The starting design is a helical minibinder of 91 residues that lies against a bacterial transcriptional activator domain-containing protein from an unclassified Limnohabitans.

Target sequence: MTSLYQAMLSQAVSGQMLSMRDVSQFSAGEIRQTLADLVAANRIDLANALAAAGQSLYPESEDILAISALLAEIQQDWTTAEDMLRKLVETQGDAATPFTWRHLIRVLRCQCEPGKAMLAAQQALTQHPQDDLLREELLSLQDLVSDQLPVEASRQMH

Starting binder: MKKYERFKEKIKKAVETGDFEAYERSRIKIDREVQRNKPLSELWYEFHPLLRAIGMGVVTDPEKRKKKLEAIIKEIEEKIKADPEKYKEIF

Predicted complex (target, then binder):
């Protein structure tokens, strides 16, 4: 448990809000870990408040973008989750991890955008041609998109 | 009853080790199984972020992990009970 976590819980009891100055004393990593702990404790209200502060303090932080996307997903805010993950992919550039790509693919799937999810999986495999989980993502999406084709095309057995 | 019971058992297996790589392999299989069943895929998409948090190994104590999983499954089943017409085809 971080000292920020205890301060957030104390704020909830006392009714006194932590200031931006109070939160600014913590690193992006400490804020990320505290957000994860608040989510695990089902304190989404406190997580939303801290996430807003984290995004203001560390707008380009990979840690903050990643946890903010998870928080949006938990609340079924798929559009916000996608925006955060696309910023994360852009920030990471050629170093974007298979995990980040799979996270984006999943959010696109949750929005019922299998075509966009399949395109993202293809892009991810260009960067990570040896990643078996990304390959399984693509196969799953190809099956889904294939189901939308005429029956005779989908019945070919080999 | 077969589709939901299979889904529930796969969820339990996906989080049982607390190993993130094992979770991701199981999650992709669950995605593939439920993707053509809209009520089931919607349940999966709604609850999978909480399940991933358990599967990522954030909860290291196996008994706490089991209790959190049981709470999530209870929440899923209460959601199903609240709208029997929407979920009738997963049984």
């Amino acid at each position: 448990m971080t000292s920020l976590y205890q301060a957030m819980l104390s704020q909830a009891v006392s009714g006194q809000m932590l200031s931006m100055r109070d939160v600014s004393q913590f690193s992006a990593g400490e804020i990320r870990q505290t957000l994860a702990d608040l989510v695990a404790a089902n304190r989404i209200d406190l997580a939303n408040a801290l996430a807003a502060a984290g995004q203001s303090l560390y707008p380009e932080s990979e840690d903050i973008l990643a946890i903010s996307a998870l928080l949006a997903e938990i609340q079924q805010d798929w559009t916000t989750a996608e925006d955060m993950l696309r910023k994360l992919v852009e920030t990471q550039g050629d170093a974007a991890t298979p995990f980040t790509w799979r996270h984006l693919i999943r959010v696109l799937r949750c929005q019922c955008e299998p075509g966009k999810a399949m395109l993202a999986a293809q892009q991810a495999l260009t960067q990570h041609p040896q990643d078996d989980l990304l390959r399984e993502e693509l196969l799953s999406l190809q099956d889904l998109v294939s189901d939308q084709l005429p029956v005779e095309a989908s019945r070919q057995m080999h | 009853m077969k589709k939901y019971e299979r889904f529930k058992e796969k969820i339990k297996k996906a989080v049982e080790t607390g190993d993130f790589e094992a979770y991701e392999r199981s999650r992709i299989k669950i995605d593939r199984e439920v993707q053509r069943n809209k009520p089931l895929s919607e349940l999966w998409y709604e609850f999978h972020p909480l399940l991933r948090a358990i599967g990522m190994g954030v909860v290291t104590d196996p008994e706490k992990r089991k209790k959190k999983l049981e709470a999530i499954i209870k929440e899923i089943e209460e959601k199903i009970k609240a709208d029997p017409e929407k979920y009738k085809e997963i049984f």

Every structure and binding outcome here comes from computation, and none has been measured.

The binder's second helix follows a highly charged stretch of the target. Its Glu24, Arg27 and Asp31 form salt bridges with target Arg102, Glu137 and Arg106, respectively, while its Phe20 rests on target Phe99. On the third helix, binder Tyr45 lies against target Arg109 and Cys110, and binder Pro49 meets target Glu73 and Ile74. This design is the first running best, and each step makes substitutions in whichever binder holds that place.

## Step 1: Positions 20, 21, 28 and 48

Phe20 to His, Glu21 to Asp, Ile28 to Leu and His48 to Asn are together predicted to impair binding severely. Binder Phe20 had covered target Phe99, binder Ile28 had nestled against target Leu133, Glu136 and Glu137, and binder His48 had hydrogen-bonded to target Arg106. Disturbed packing is a plausible cause, but the variant cannot be placed reliably and no single substitution can be blamed.

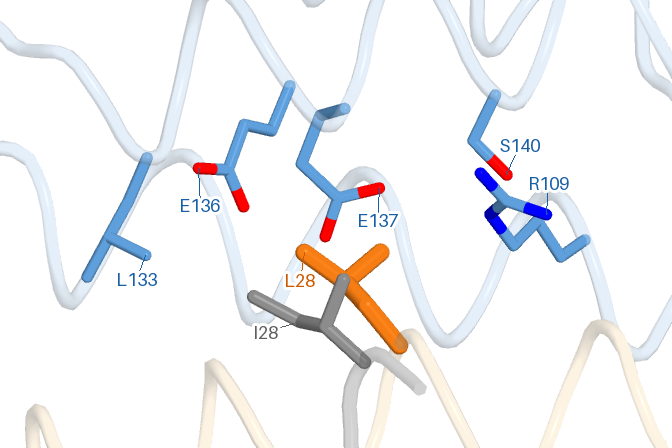
Ile28 to Leu near target Leu133, Glu136 and Glu137, with the old side chain gray, the new one orange and target residues blue. These views use one predicted model apiece and draw its polar contacts as dashes; the text goes by what most predictions agree on, which may be fewer bonds.

## Step 2: Positions 23, 24, 48 and 52

Combining Tyr23 to Phe, Glu24 to Leu, His48 to Asn and Arg52 to Tyr is predicted to be very harmful. Binder Tyr23 had no lasting contact, but the set removes the charges that paired with target Arg102 and Glu73 and alters a hydrogen-bond partner of target Arg106. No trustworthy pose emerges to show which change matters.

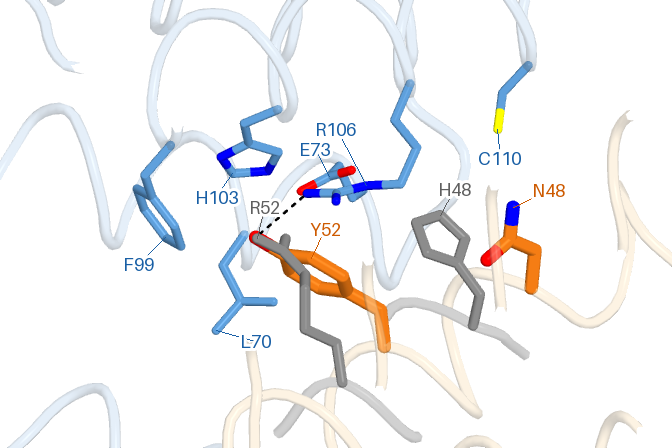
Arg52 to Tyr and His48 to Asn, beside target Glu73, His103 and Arg106.

## Step 3: Position 24

Glu24 to Lys, on its own, is predicted to impair binding greatly. The glutamate had formed a salt bridge with target Arg102. Lysine probably turns that attraction into repulsion, although the variant's placement is too uncertain to confirm it.

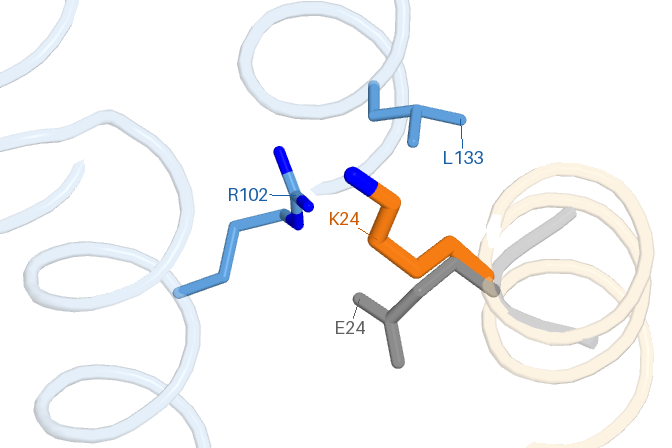
Glu24 to Lys, laid onto the earlier design's pose, with target Arg102 and Leu133.

## Step 4: Positions 24 and 52

The pair Glu24 to Lys and Arg52 to Glu is predicted to be highly harmful. Each reverses a charge in a salt bridge, to target Arg102 and Glu73 respectively, and no dependable pose results. Since binder Lys24 is already so damaging alone, this step says little about position 52.

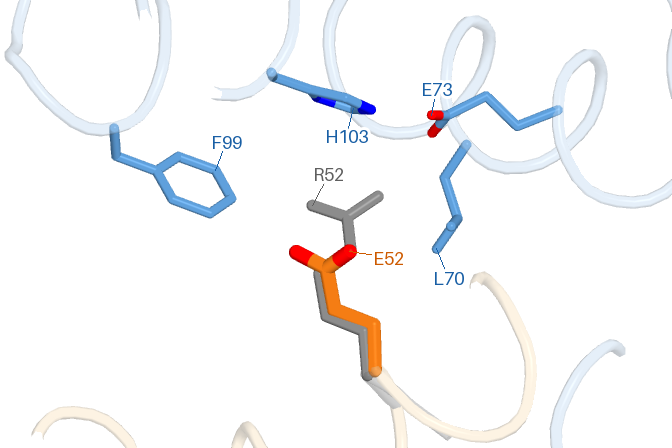
Arg52 to Glu, overlaid on the earlier design's pose, with target Leu70, Glu73, Phe99 and His103.

## Step 5: Position 27

Changing Arg27 to Asn is predicted to impair binding. Although close to the like charges of target Arg102 and Arg106, the arginine had leaned on Arg106 and paired with target Glu137. Asparagine only grazes Arg106, and binder Gln35 loses its hydrogen bond to the backbone of target Ser140. The salt bridge and packing apparently outweigh the repulsion.

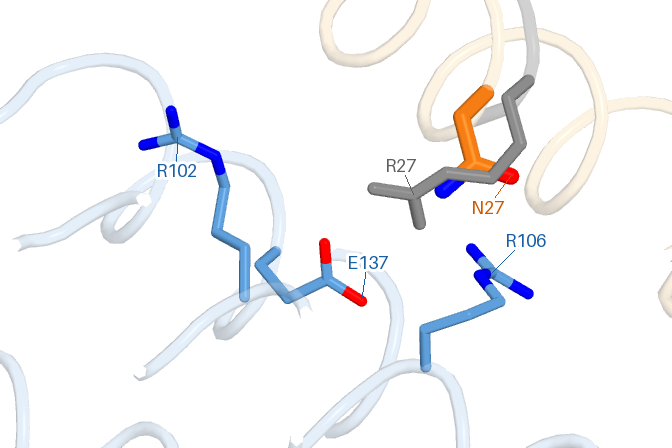
Arg27 to Asn among target Arg102, Arg106 and Glu137.

## Step 6: Position 52

Arg52 to Glu, now alone, is predicted to improve binding and gives a new running best. The hydrogen bond to target His103 survives, but a salt bridge with target Glu73 becomes an encounter between like charges, so these contacts do not explain the gain. One possibility is that an acid better suits the wider neighborhood, which includes target Arg106. In step 4, binder Lys24 seems to have masked any benefit.

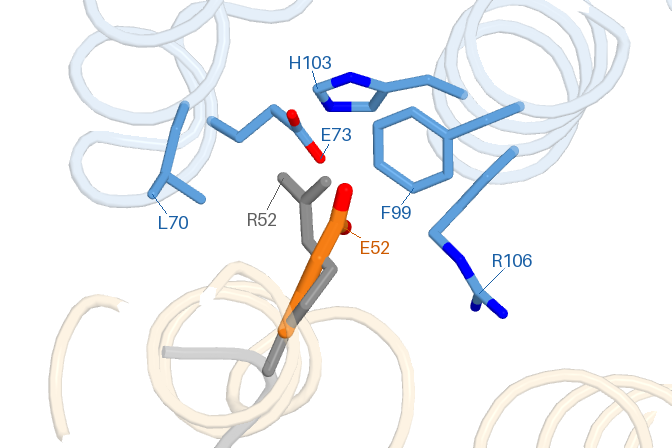
Arg52 to Glu, shown with target Glu73, His103 and Arg106.

## Step 7: Positions 25 and 53

Together, Arg25 to Lys and Ala53 to Leu are predicted to be harmless, with binding about the same. Lysine rests on target Leu133 as arginine did. Leucine reaches target Val39, Leu70 and Ile74, a hydrophobic patch with which alanine had no stable contact. The added packing brings no net gain for the pair, and neither substitution is kept.

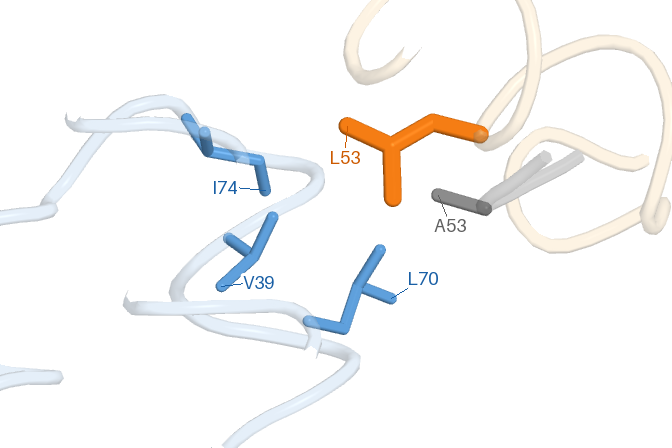
Ala53 to Leu facing target Val39, Leu70 and Ile74.

## Step 8: Positions 24 and 45

Glu24 to Lys with Tyr45 to Asp is predicted to impair binding sharply. The salt bridge to target Arg102 is again sacrificed, along with the ring that lay against target Arg109 and Cys110. The variant has no convincing pose, and because the lysine could account for the whole loss, the aspartate's effect stays unknown.

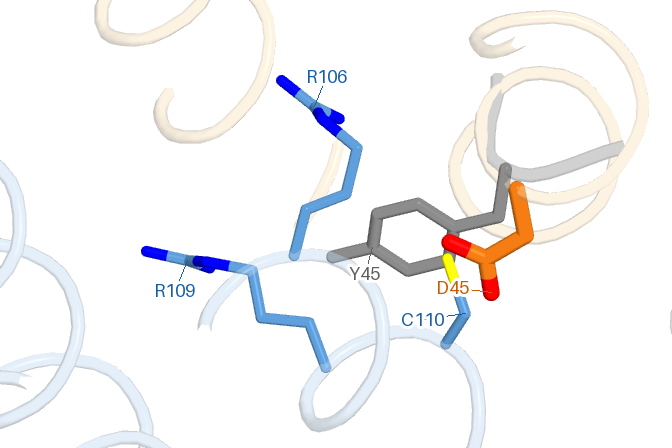
Tyr45 to Asp, placed on the earlier design's pose, with target Arg106, Arg109 and Cys110.

## Step 9: Position 49

The substitution Pro49 to Trp is predicted to leave binding essentially unchanged. In the running best, proline sits against target Glu73, whereas tryptophan meets target Ile74. Elsewhere, binder Ala53 gains contact with target Leu70 and binder Gln35 loses a hydrogen bond to target Ser140. These shifts may cancel out, and proline stays.

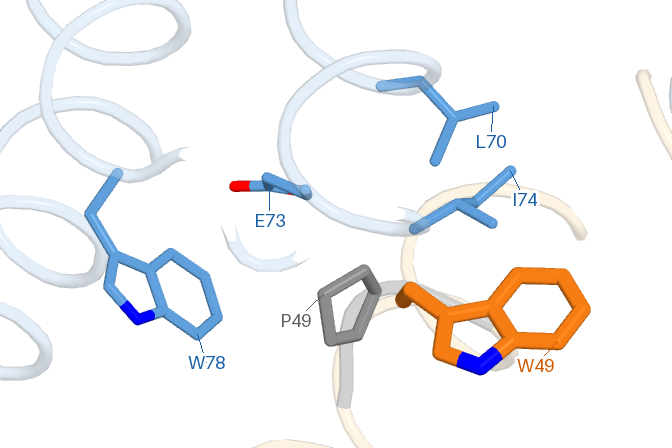
Pro49 to Trp alongside target Leu70, Glu73, Ile74 and Trp78.

## Step 10: Position 46

Glu46 to Thr is predicted to be harmful. Both side chains merely brush target Gln76, so the contacts offer no explanation. Threonine, being branched close to the backbone, may suit the binder's helix less well, or the lost negative charge may matter at a distance.

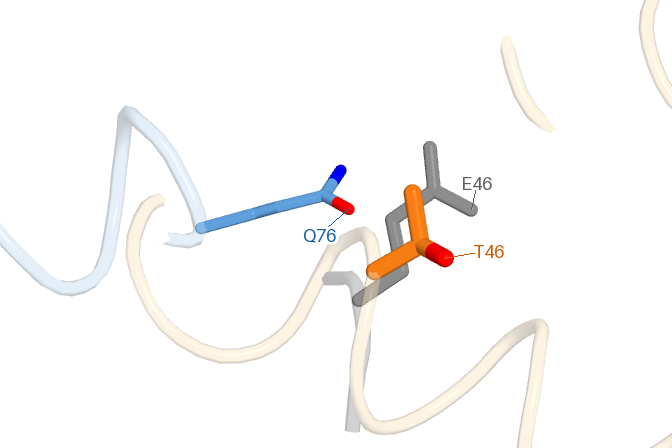
Glu46 to Thr next to target Gln76.

## Step 11: Positions 3, 27, 38 and 52

As a group, Lys3 to Thr, Arg27 to Tyr, Lys38 to Ser and Glu52 to Ser are predicted to impair binding heavily. Neither lysine had a persistent target contact. Suspicion therefore falls on binder Arg27, which paired with target Glu137, and binder Glu52, which hydrogen-bonded to target His103, though there is no reliable pose to check.

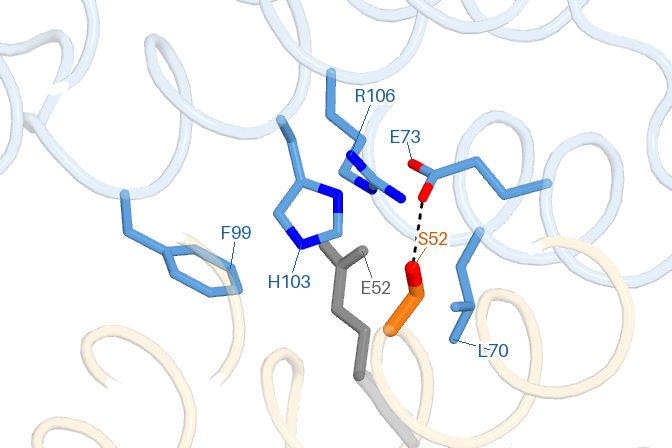
Glu52 to Ser near target Glu73, His103 and Arg106.

## Step 12: Positions 32 and 45

Arg32 to Lys plus Tyr45 to Arg is predicted to be helpful, and both join the running best. Binder Lys32 stays against target Ser140 but lacks the arginine's salt bridge to target Asp143. Binder Arg45 gives up the tyrosine's contact with target Arg109, keeps that with target Cys110 and adds a hydrogen bond to the cysteine's backbone. That bond may drive the gain, but neither substitution is tested alone.

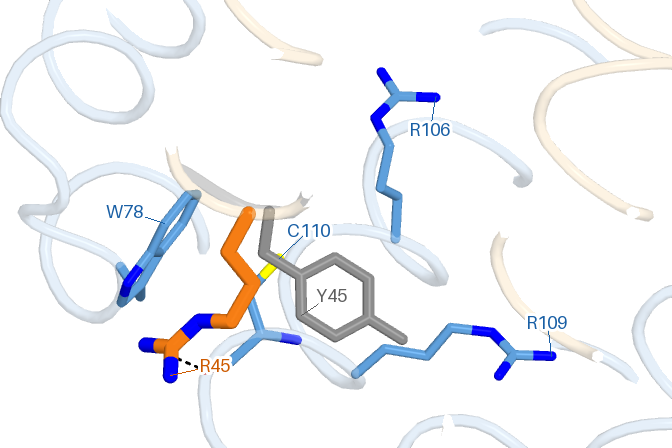
Tyr45 to Arg with target Trp78, Arg106, Arg109 and Cys110.

## Step 13: Positions 31 and 35

Making Asp31 to Ser and Gln35 to Glu at once is predicted to improve binding, so both are carried forward. The aspartate had touched target Arg109 while lying near the like charge of target Glu137; serine makes only faint contact with the target. Binder Glu35 trades glutamine's hydrogen bonds to target Arg109 and Ser140 for a salt bridge with Arg109, still resting on target Leu144. In effect, the negative charge moves one helical turn, probably to a more favorable spot.

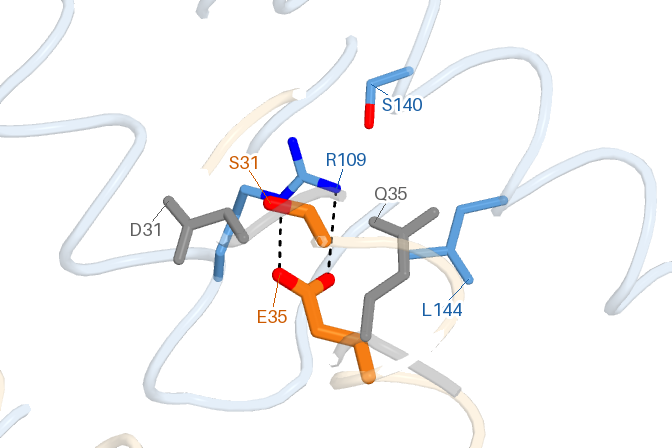
Gln35 to Glu and Asp31 to Ser, opposite target Arg109, Ser140 and Leu144.

## Step 14: Positions 27 and 36

Arg27 to Ser and Arg36 to Tyr are jointly predicted to be harmful. Serine loses the salt bridge to target Glu137 and hardly reaches target Arg106. Tyrosine replaces a salt bridge to target Asp147 with a hydrogen bond, and lies against that residue and target Leu144. The resemblance to step 5 points toward binder position 27, though either substitution could contribute.

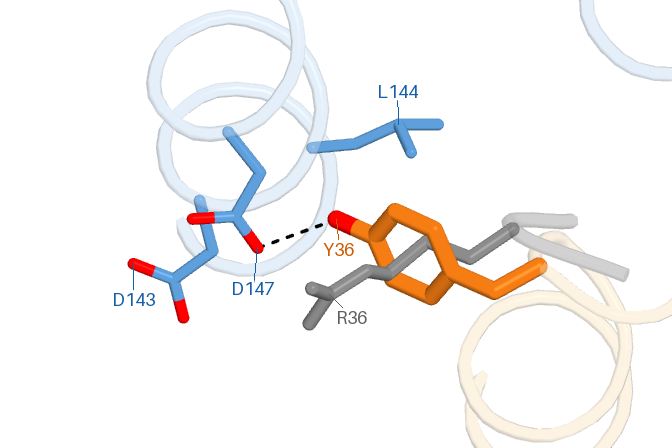
Arg36 to Tyr beside target Asp143, Leu144 and Asp147.

## Step 15: Positions 33, 41, 48 and 75

The combination of Glu33 to Val, Ser41 to Met, His48 to Gln and Glu75 to Leu is predicted to improve binding, and all four are kept. Where serine only skimmed target Cys112, methionine settles against target Cys110 and Cys112. Glutamine gives up histidine's hydrogen bond to target Glu73 and most of its packing with target Trp78, Arg106 and Cys110. Binder positions 33 and 75 have no consistent target contact, while binder Arg36 gains a salt bridge with target Asp143. Methionine's nonpolar reach is a plausible contributor, but the credit cannot be divided.

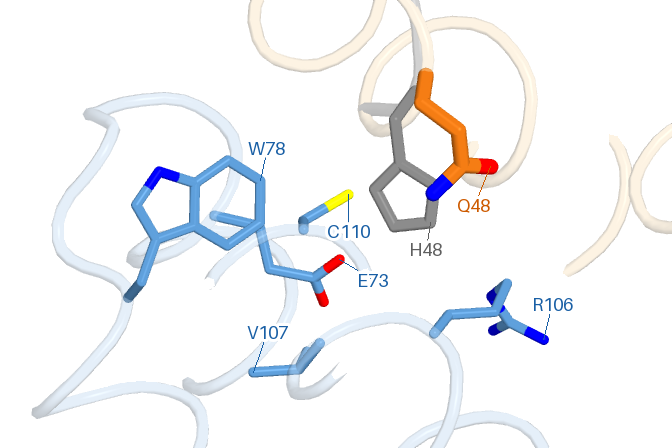
His48 to Gln among target Glu73, Trp78, Arg106 and Cys110.

## The resulting design

The best design overall comes from step 15: MKKYERFKEKIKKAVETGDFEAYERSRIKISKVVERNKPLMELWREFQPLLEAIGMGVVTDPEKRKKKLEAIIKLIEEKIKADPEKYKEIF

It carries Asp31 to Ser, Arg32 to Lys, Glu33 to Val, Gln35 to Glu, Ser41 to Met, Tyr45 to Arg, His48 to Gln, Arg52 to Glu and Glu75 to Leu. It is predicted to bind far better than the start, and its interface is modelled with confidence. Binder Glu24 and Glu52 now both form salt bridges with target Arg106, which fits the explanation offered in step 6.

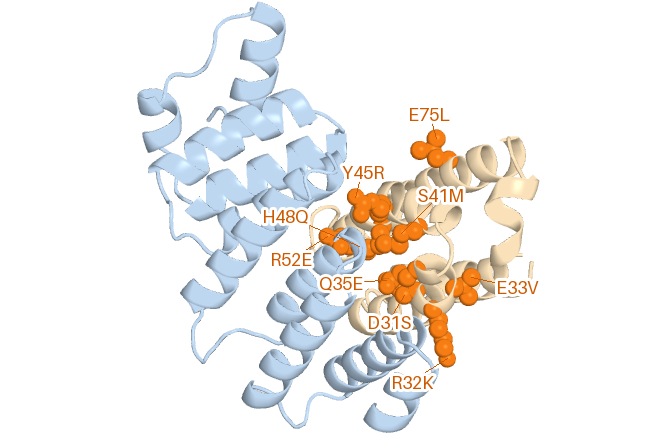
The whole final complex, with the target pale blue, the binder pale orange and side chains that differ from the start as orange spheres.

## What this target wants

The predictions favor acids facing the target's arginines: glutamate at binder positions 24 and 52 for target Arg106, and at binder position 35 for target Arg109. They also favor long basic side chains reaching its acids, with binder Arg27 pairing with target Glu137 and binder Arg36 with target Asp143 and Asp147.

Around these charges, the favored design keeps aromatic Phe20 on target Phe99 and aliphatic Ile28 against target Glu136 and Glu137. It covers target Cys110 with nonpolar Met41 and the hydrogen-bond donor Arg45. Evidence for these four binder positions comes only from combined substitutions.

The predictions argue most clearly against lysine at binder position 24, and also against short polar residues at 27 and threonine at 46. Extra hydrophobic bulk at binder position 49 or 53 appears tolerated, but brings no predicted gain.